Design review of a minibinder for a CinA domain

The surface covered by the binder lay on a domain of the competence/damage-inducible protein CinA from Actinomycetaceae. It took in parts of the target's helices, strands and loops, and presented a mixture of hydrophobic, polar and charged side chains. The binder was a 64-residue minibinder with two helices.

Target sequence: MPVEEAVELIQQCSLNHVTVSVAESLTGGKLCSTLVDVPGVSAVLLGGVCTYDTKLKAQILGVDPSLLQSFGPVDRRVAIQMARGVCELTGSDLGIATTGVAGPGPQGLHPAGTVHVACVMGAVERHRLFHFMGDREAVRNQSVSAALSLAHDVLHFTRTDGND

Starting binder sequence: GLSKEEREFLIRHLMILIAYLKEVIYDAEDLIEKGAKGAEEKKQAIADIKITIEFIKKIIKKLQ

Computed backbone of the complex, before any changes:
């Protein structure tokens, strides 16, 4: 059964003629799969990549190698560049990225549950940092929900043009 | 002393505090780059936050 947030996002993207692509790390394909569950998604979703290993973020999505070397993959700027990179790679209007620590253990000074989510569409970039509770599965599921929510916010702001 | 569980709880939350403080730095640096007023005050706040982060790292090390 499709997740309500994914149904709403796909419906709004379809109505506004917005295409979507996803760049995943810790969510491991769950975000893409959650979107694919929605009937009619083929008009909206162009695709997704799971750059699980850090170097693939640079190789596939064009994330700055110096940024990855200096700060690692769990970083605000990395998430934003992943979202931008997947748009550039696929030609989509909206890009959604997840990177973080699912657990159970920490990654350096990043405890389990530390997740950066980014969305980009045109000139709009949005990012949120989360500290989710729960086990590995809970963190990954919450990351998917957060990514869908942030994407909806970006789509809404872009369509309404907060200039009014 | 503190139990293993209490130490792990404190370490987790101190790491979360560091992550939050880094986001404050990123926001301030972005404002400076974009020419916002109070650039010198923001630079001083960034320096103070970095000192705080290093102090927190020392506390984490003691708890481990």

On the target, helices contributed Leu67, Phe71, Arg76 and Arg77 to the site, and strands contributed His116, His127, Leu129 and His131. Loops supplied Asp75, Gly108, Leu109, Pro111, Ala112, Phe132 and Met133.

Every structure and outcome described here was predicted by a model, and none came from an experiment. Each candidate was made from, and compared with, the best design up to that point, called the parent sequence. All edits were to the binder. The first parent sequence was the starting design, which could not be placed on the target with confidence.

Candidate 1. With M15W, I16V and V24I in place, predicted binding fell. The edits resized three hydrophobic side chains on the binder's first helix, adding a bulky indole at position 15, removing a carbon at 16 and adding one at 24. Neither design had a reliable placement, so no contact could explain the decline.

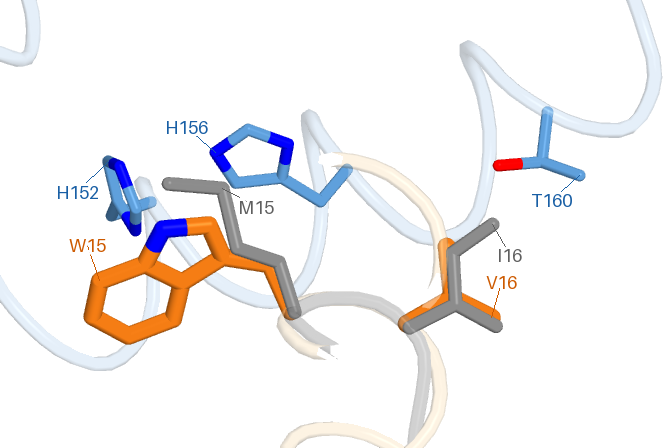
M15W and I16V near target His152, His156 and Thr160, with the old binder laid onto the new pose, old side chains gray, new ones orange and target residues blue. In every panel, a dashed line is a polar contact in that particular model; the text goes by what most predictions agree on, which may be fewer bonds.

Candidate 2. Against the parent sequence, H13Q likely tied on predicted binding. An amide replaced an imidazole on the first helix, keeping the position polar. The binder's placement remained uncertain, and the edit was not kept.

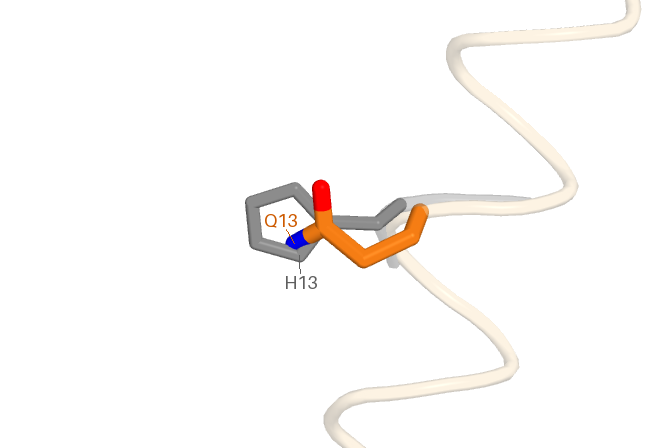
H13Q, with no target residue close enough to be drawn.

Candidate 3. Predicted affinity after I16T, A19F and K57M stood below that of the parent sequence. The first helix gained a hydroxyl at position 16 and a large ring at 19, while the second lost a positive charge at 57. Without a dependable pose for either design, the cause stayed unresolved.

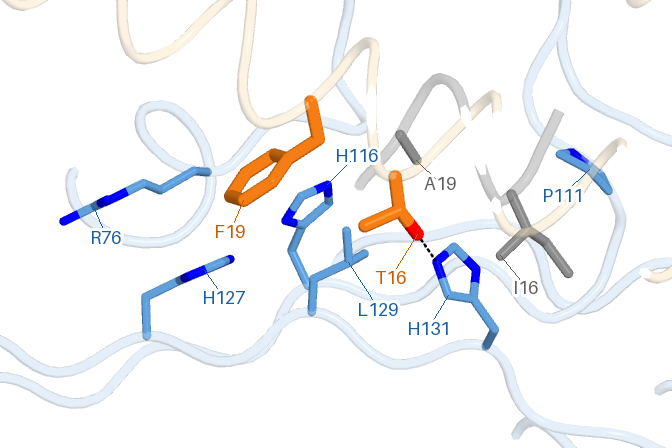
A19F and I16T near target Arg76, Pro111, Leu129 and His131.

Candidate 4. The variant carrying M15R, D30E and K42I had lower computed affinity than the parent sequence. It gained a positive charge and a longer acidic side chain on the first helix, and traded a lysine for a hydrophobic residue on the second. Again there were no trustworthy contacts to interpret.

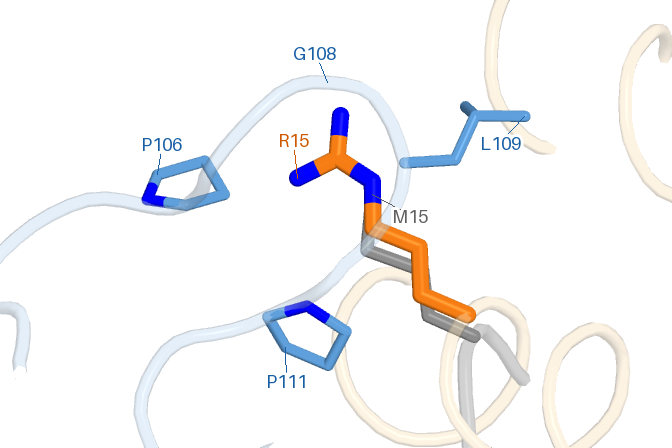
M15R near target Pro106, Gly108, Leu109 and Pro111.

Candidate 5. R12I, M15L and A19Q likely made a looser binder than the parent sequence, as modelled. Along one face of the first helix, they removed a positive charge, replaced a flexible side chain with a branched one and added a long amide. The pose was still unsettled, and the starting design remained the parent sequence.

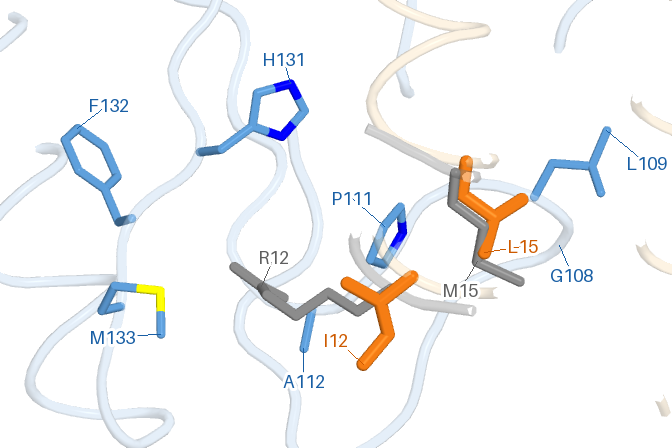
M15L and R12I near target Leu109, Pro111, Ala112 and His131.

Candidate 6. With A19S in place, predicted binding rose sharply. The binder now took a defined position, in which Ser19 on its first helix formed a hydrogen bond to target His131. Serine adds only a hydroxyl to alanine, so it can partner an imidazole while taking up little room. That bond plausibly helped seat the helix against the target's strand. The edit was carried forward in the new parent sequence.

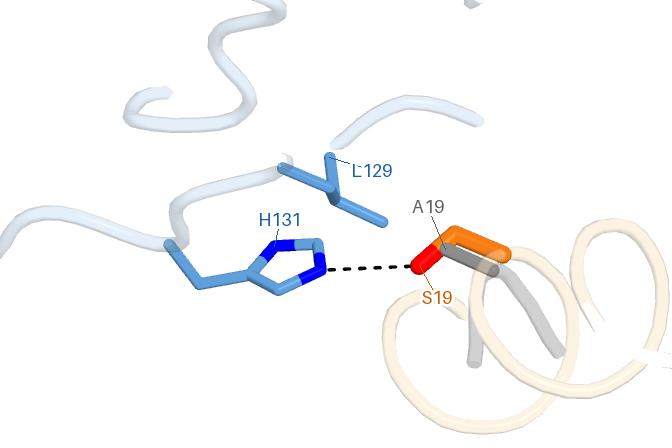
A19S beside target Leu129 and His131.

Candidate 7. Against the parent sequence, I16V, Y20D and K58E likely lost on predicted binding. Binder Val16 rested on target His131 as isoleucine had, and position 58 made no lasting contact in either form. Asp20 exchanged the tyrosine's packing on target Leu129 and His131 for a hydrogen bond to His131, while the bond from binder Ser19 disappeared. The aspartate may have competed with the serine for that histidine, although it was not tested alone.

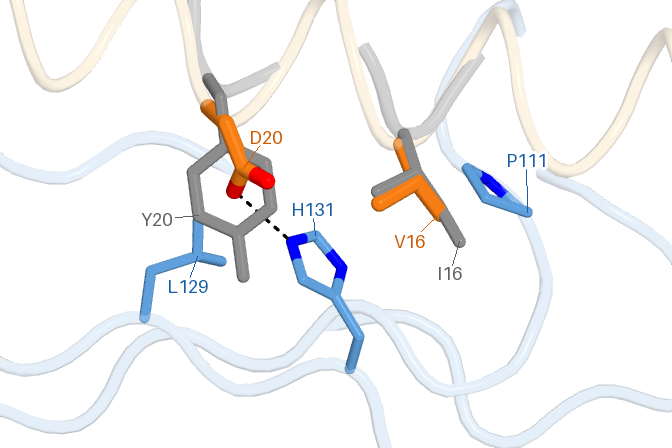
Y20D and I16V near target Pro111, Leu129 and His131.

Candidate 8. Computed affinity after M15W, E23D and I60E stood far below that of the parent sequence. Binder Met15 had lain against target Leu109 and Pro111, Glu23 had packed against target Leu129 and formed a salt bridge with Arg76, and Ile60 had grazed target Leu109. The candidate had no reliable pose. Extra bulk at the loop, a shorter reach to the arginine or a charge beside the leucine could each have contributed.

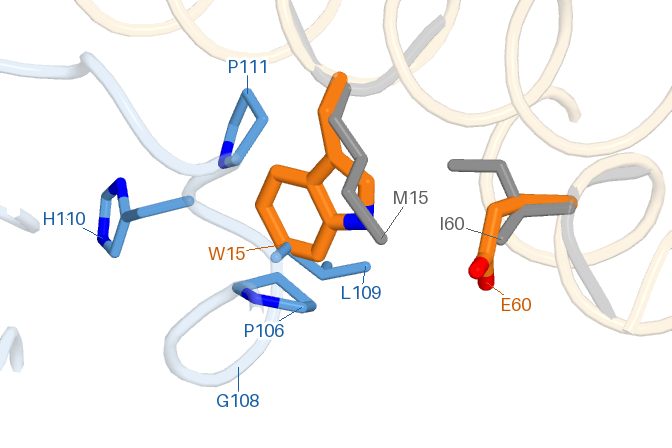
M15W and I60E laid onto the earlier design's pose, near target Leu109, His110 and Pro111.

Candidate 9. The E40D variant had a predicted affinity similar to that of the parent sequence. Position 40, on the second helix, made no persistent target contact with either side chain, so shortening it while keeping the charge presumably left the interface alone. The edit was not adopted here.

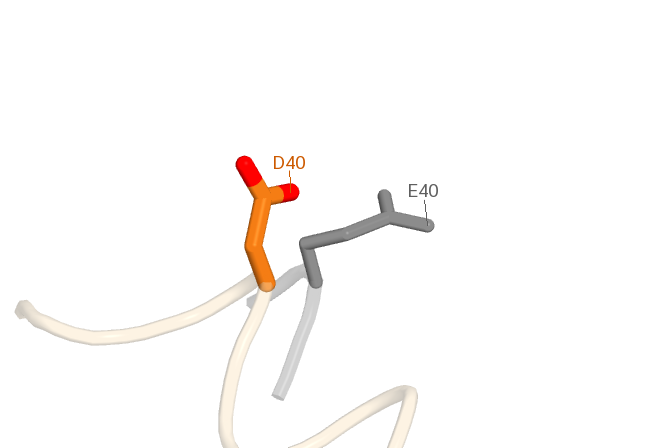
E40D, with no target residue within drawing range.

Candidate 10. R12H, M15V and I16S likely made a much looser binder in the prediction. In the parent sequence, Arg12 hydrogen-bonded to the backbone of target Ala112 and Phe132, Met15 covered target Leu109 and Pro111, and Ile16 leaned on target His131. All three replacements were shorter, and the binder could no longer be placed with confidence. Lost reach and packing were a reasonable explanation, with no single edit identifiable as the cause.

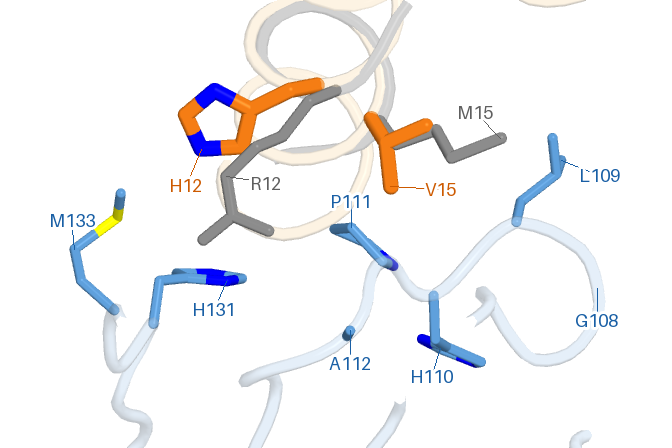
R12H and M15V laid onto the earlier design's pose, near target Leu109, Pro111, Ala112 and His131.

Candidate 11. With A39P in place, predicted binding stayed about level. Neither alanine nor proline engaged the target steadily. Proline usually disrupts a helix, but position 39 lay near the start of the second helix, where it was probably easier to accommodate. The parent sequence was retained.

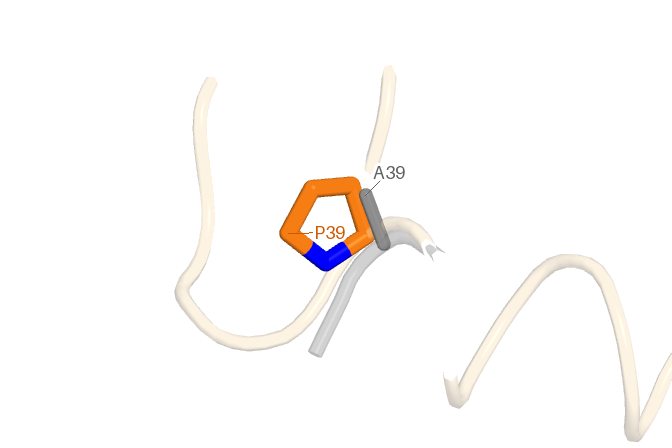
A39P, with no target residue near enough to show.

Candidate 12. Against the parent sequence, Y20I likely tied on predicted binding. Binder Tyr20 had packed against target Leu129 and His131, whereas Ile20 kept no regular contact. The ring therefore appeared dispensable, at least when another hydrophobic side chain took its place, a reminder that a visible contact need not contribute much. Tyrosine was kept.

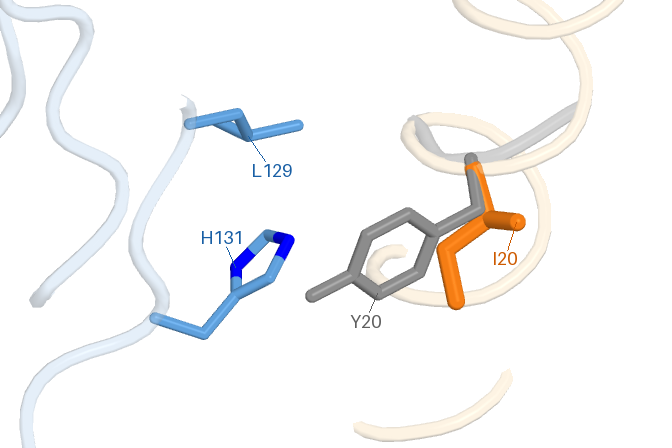
Y20I beside target Leu129 and His131.

Candidate 13. Predicted affinity after M15Q, I16V and Y20D stood far below that of the parent sequence. The original side chains had covered target Leu109, Pro111, Leu129 and His131, and without them the pose became uncertain. Candidate 7 shared I16V and Y20D yet held a pose, which suggested that polar glutamine was a poor substitute for methionine against the target's Leu109 and Pro111. The comparison was imperfect because that candidate also carried K58E.

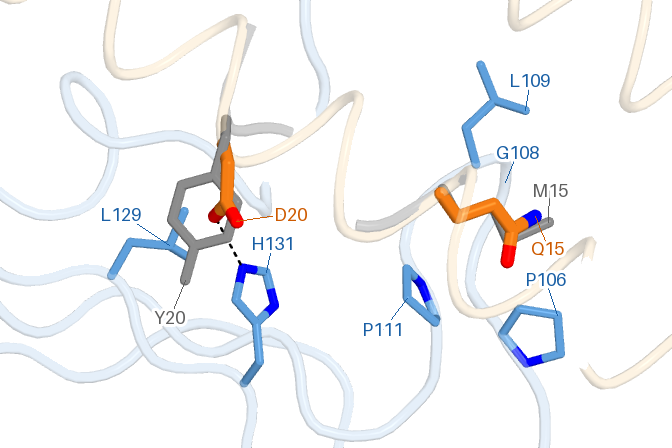
M15Q and Y20D near target Leu109, Pro111, Leu129 and His131.

Candidate 14. The variant with M15E, Y26L and L31T had much lower computed affinity than the parent sequence, and no dependable placement. Glutamate put a charge where binder Met15 had met the nonpolar target Leu109 and Pro111. Leucine removed the ring of binder Tyr26, which had lain against target Arg76 and Arg77, and arginines often pack well on aromatic rings. Either change might have mattered. Binder Leu31 had no steady target contact, but threonine there could have weakened the helix.

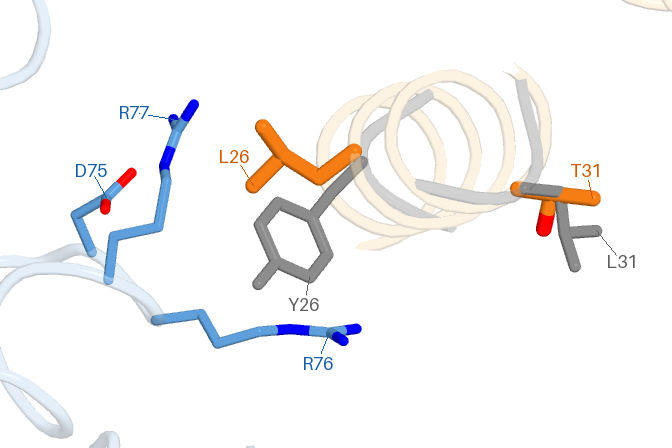
Y26L and L31T laid onto the earlier design's pose, with target Asp75, Arg76 and Arg77.

Candidate 15. I16F, Y20D and Y26A likely made a far looser binder than the parent sequence, as modelled. They enlarged the side chain resting on target His131, put an acid where a ring had met target Leu129 and His131, and left only a methyl where another ring had met target Arg76 and Arg77. No reliable pose survived, so crowding, charge and lost packing could not be separated.

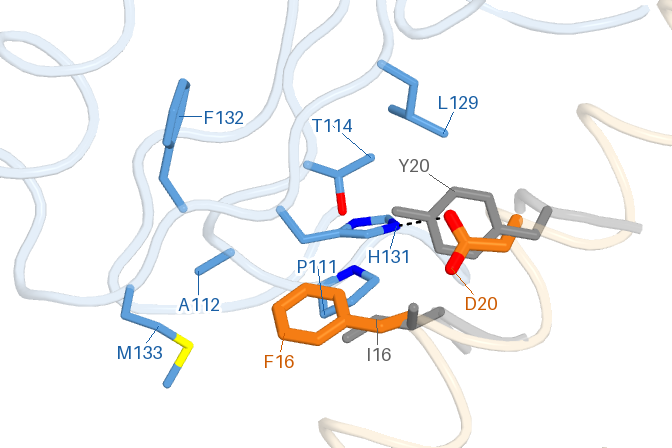
I16F and Y20D near target Pro111, Leu129, His131 and Met133.

Candidate 16. With I16Q, Y26E and K57L in place, predicted binding fell steeply. Binder Ile16 had contacted target His131, Tyr26 had contacted target Arg76 and Arg77, and Lys57 had reached target Leu109 from the second helix. The candidate's placement was uncertain. A glutamate facing arginines might seem complementary, but any such benefit did not make up for the combined changes.

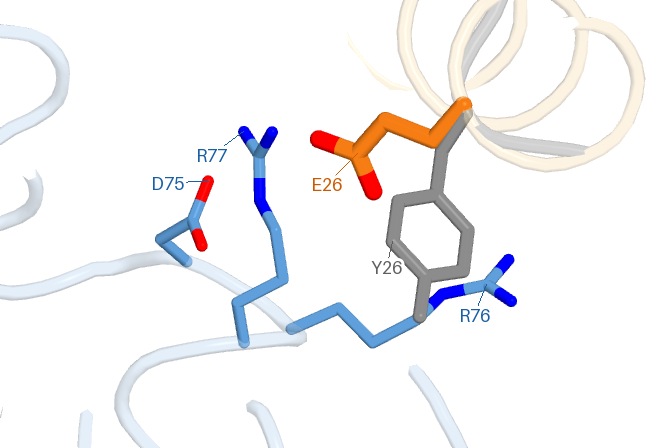
Y26E laid onto the earlier design's pose, near target Asp75, Arg76 and Arg77.

Candidate 17. Against the parent sequence, I18L, E40D and I59V likely won on predicted binding by a wide margin. The edited residues' own contacts did not explain this: Leu18 only brushed target Leu109, as isoleucine had, and positions 40 and 59 had no sustained contact before or after. Elsewhere, binder Lys22 gained packing against target Phe71, and binder Asp30 gained salt bridges with target Arg76 and Arg77. A subtle repacking of the helices may have brought these residues into reach. E40D had been neutral alone, which pointed toward the two hydrophobic edits without isolating either. All three were carried forward alongside A19S.

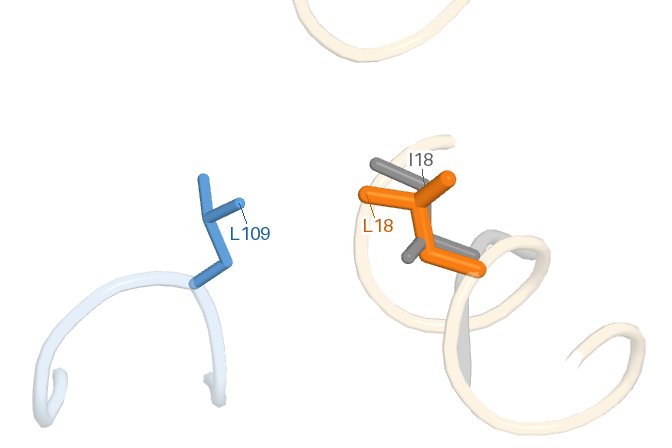
I18L beside target Leu109.

Candidate 18. Modelled affinity after Y20K, E23Y and I60V stood far below that of the new parent sequence, and the pose was no longer dependable. Lysine replaced the ring that had covered target Leu129 and His131, tyrosine removed the acid paired with target Arg76, and valine shortened a side chain packed against target Leu109. The first two edits made this face more positive, which probably suited the target's arginines poorly, though their separate effects were unknown.

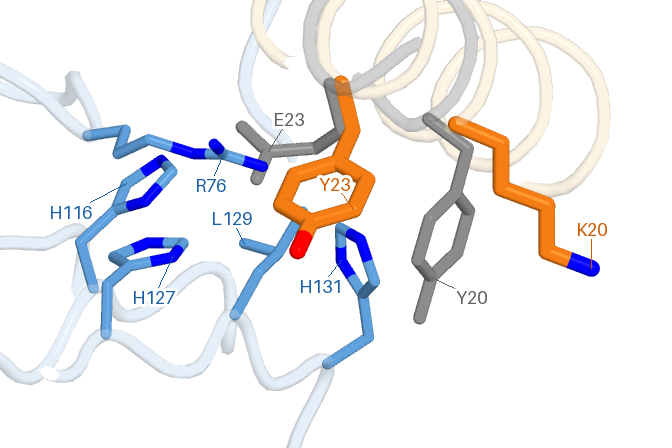
E23Y and Y20K laid onto the earlier design's pose, near target Arg76, His127, Leu129 and His131.

Candidate 19. The variant with M15Y, S19L and Y20E had much lower predicted affinity than the parent sequence. Binder Tyr15 kept methionine's packing against target Leu109 and Pro111. Leu19 gave up the serine's hydrogen bond and pressed against target His110, Thr114 and His131, while Glu20 traded packing on target Leu129 and His131 for a hydrogen bond to His131. New hydrogen bonds joined binder Arg12 to the backbone of target Phe132 and binder Tyr26 to target Arg77. However, binder Lys22, Tyr26 and Glu29 lost their respective contacts with target Phe71, Asp75 and Arg77. Added bulk at positions 15 and 19 may have shifted the helix, and the edits were discarded.

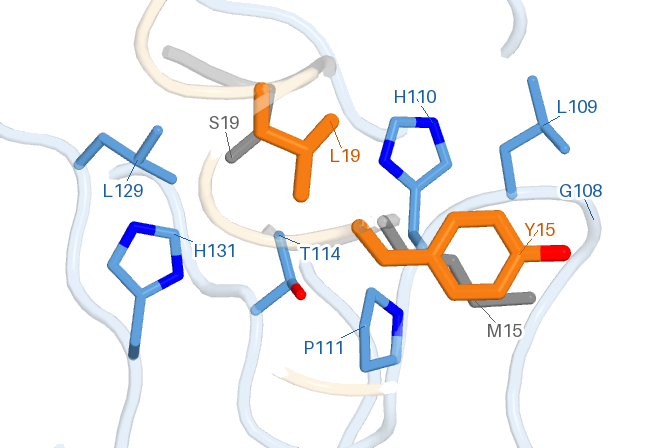
S19L and M15Y near target Leu109, His110, Pro111, Thr114 and His131.

The best design overall was candidate 17, which differed from the start by I18L, A19S, E40D and I59V. It was predicted to bind far better than the starting design, with a confidently modelled interface.

Final binder sequence: GLSKEEREFLIRHLMILLSYLKEVIYDAEDLIEKGAKGADEKKQAIADIKITIEFIKKVIKKLQ

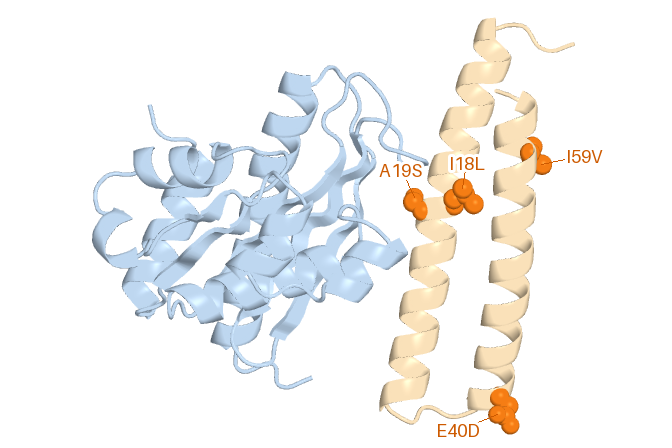
The whole final complex, with the target pale blue, the binder pale orange and side chains that differ from the start as orange spheres.

The predictions favored a binder that laid its first helix across the site, with a small hydrogen-bonding side chain at the center. Binder Ser19, paired with target His131, was the only gain traced to a single edit. Ile16 and Tyr20 packed around it, and position 20 also accepted isoleucine. At the target's loop, the preferred design used Arg12 to reach the backbone of target Ala112 and hydrophobic Met15 to cover target Leu109 and Pro111, supported by Lys57 and Ile60 from the second helix.

Toward the other end of the first helix, the predictions favored an aromatic ring surrounded by acids. Binder Tyr26 lay against target Asp75, Arg76 and Arg77 and hydrogen-bonded to the aspartate. Binder Glu23 and Asp27 paired with target Arg76, Glu29 with target Arg77 and Asp30 with both, while binder Lys22 rested on target Phe71.

The predictions disfavored candidates that put a large side chain at binder position 19 or a charge at 20, or that replaced Arg12, Met15, Ile16, Glu23 or Tyr26. Those edits always came in combinations, so each is a caution and not an isolated effect. Single edits at positions 39 and 40 made little difference, but one set of conservative edits with almost no direct target contact was strongly favored, so the residues behind the binding face also deserve attention.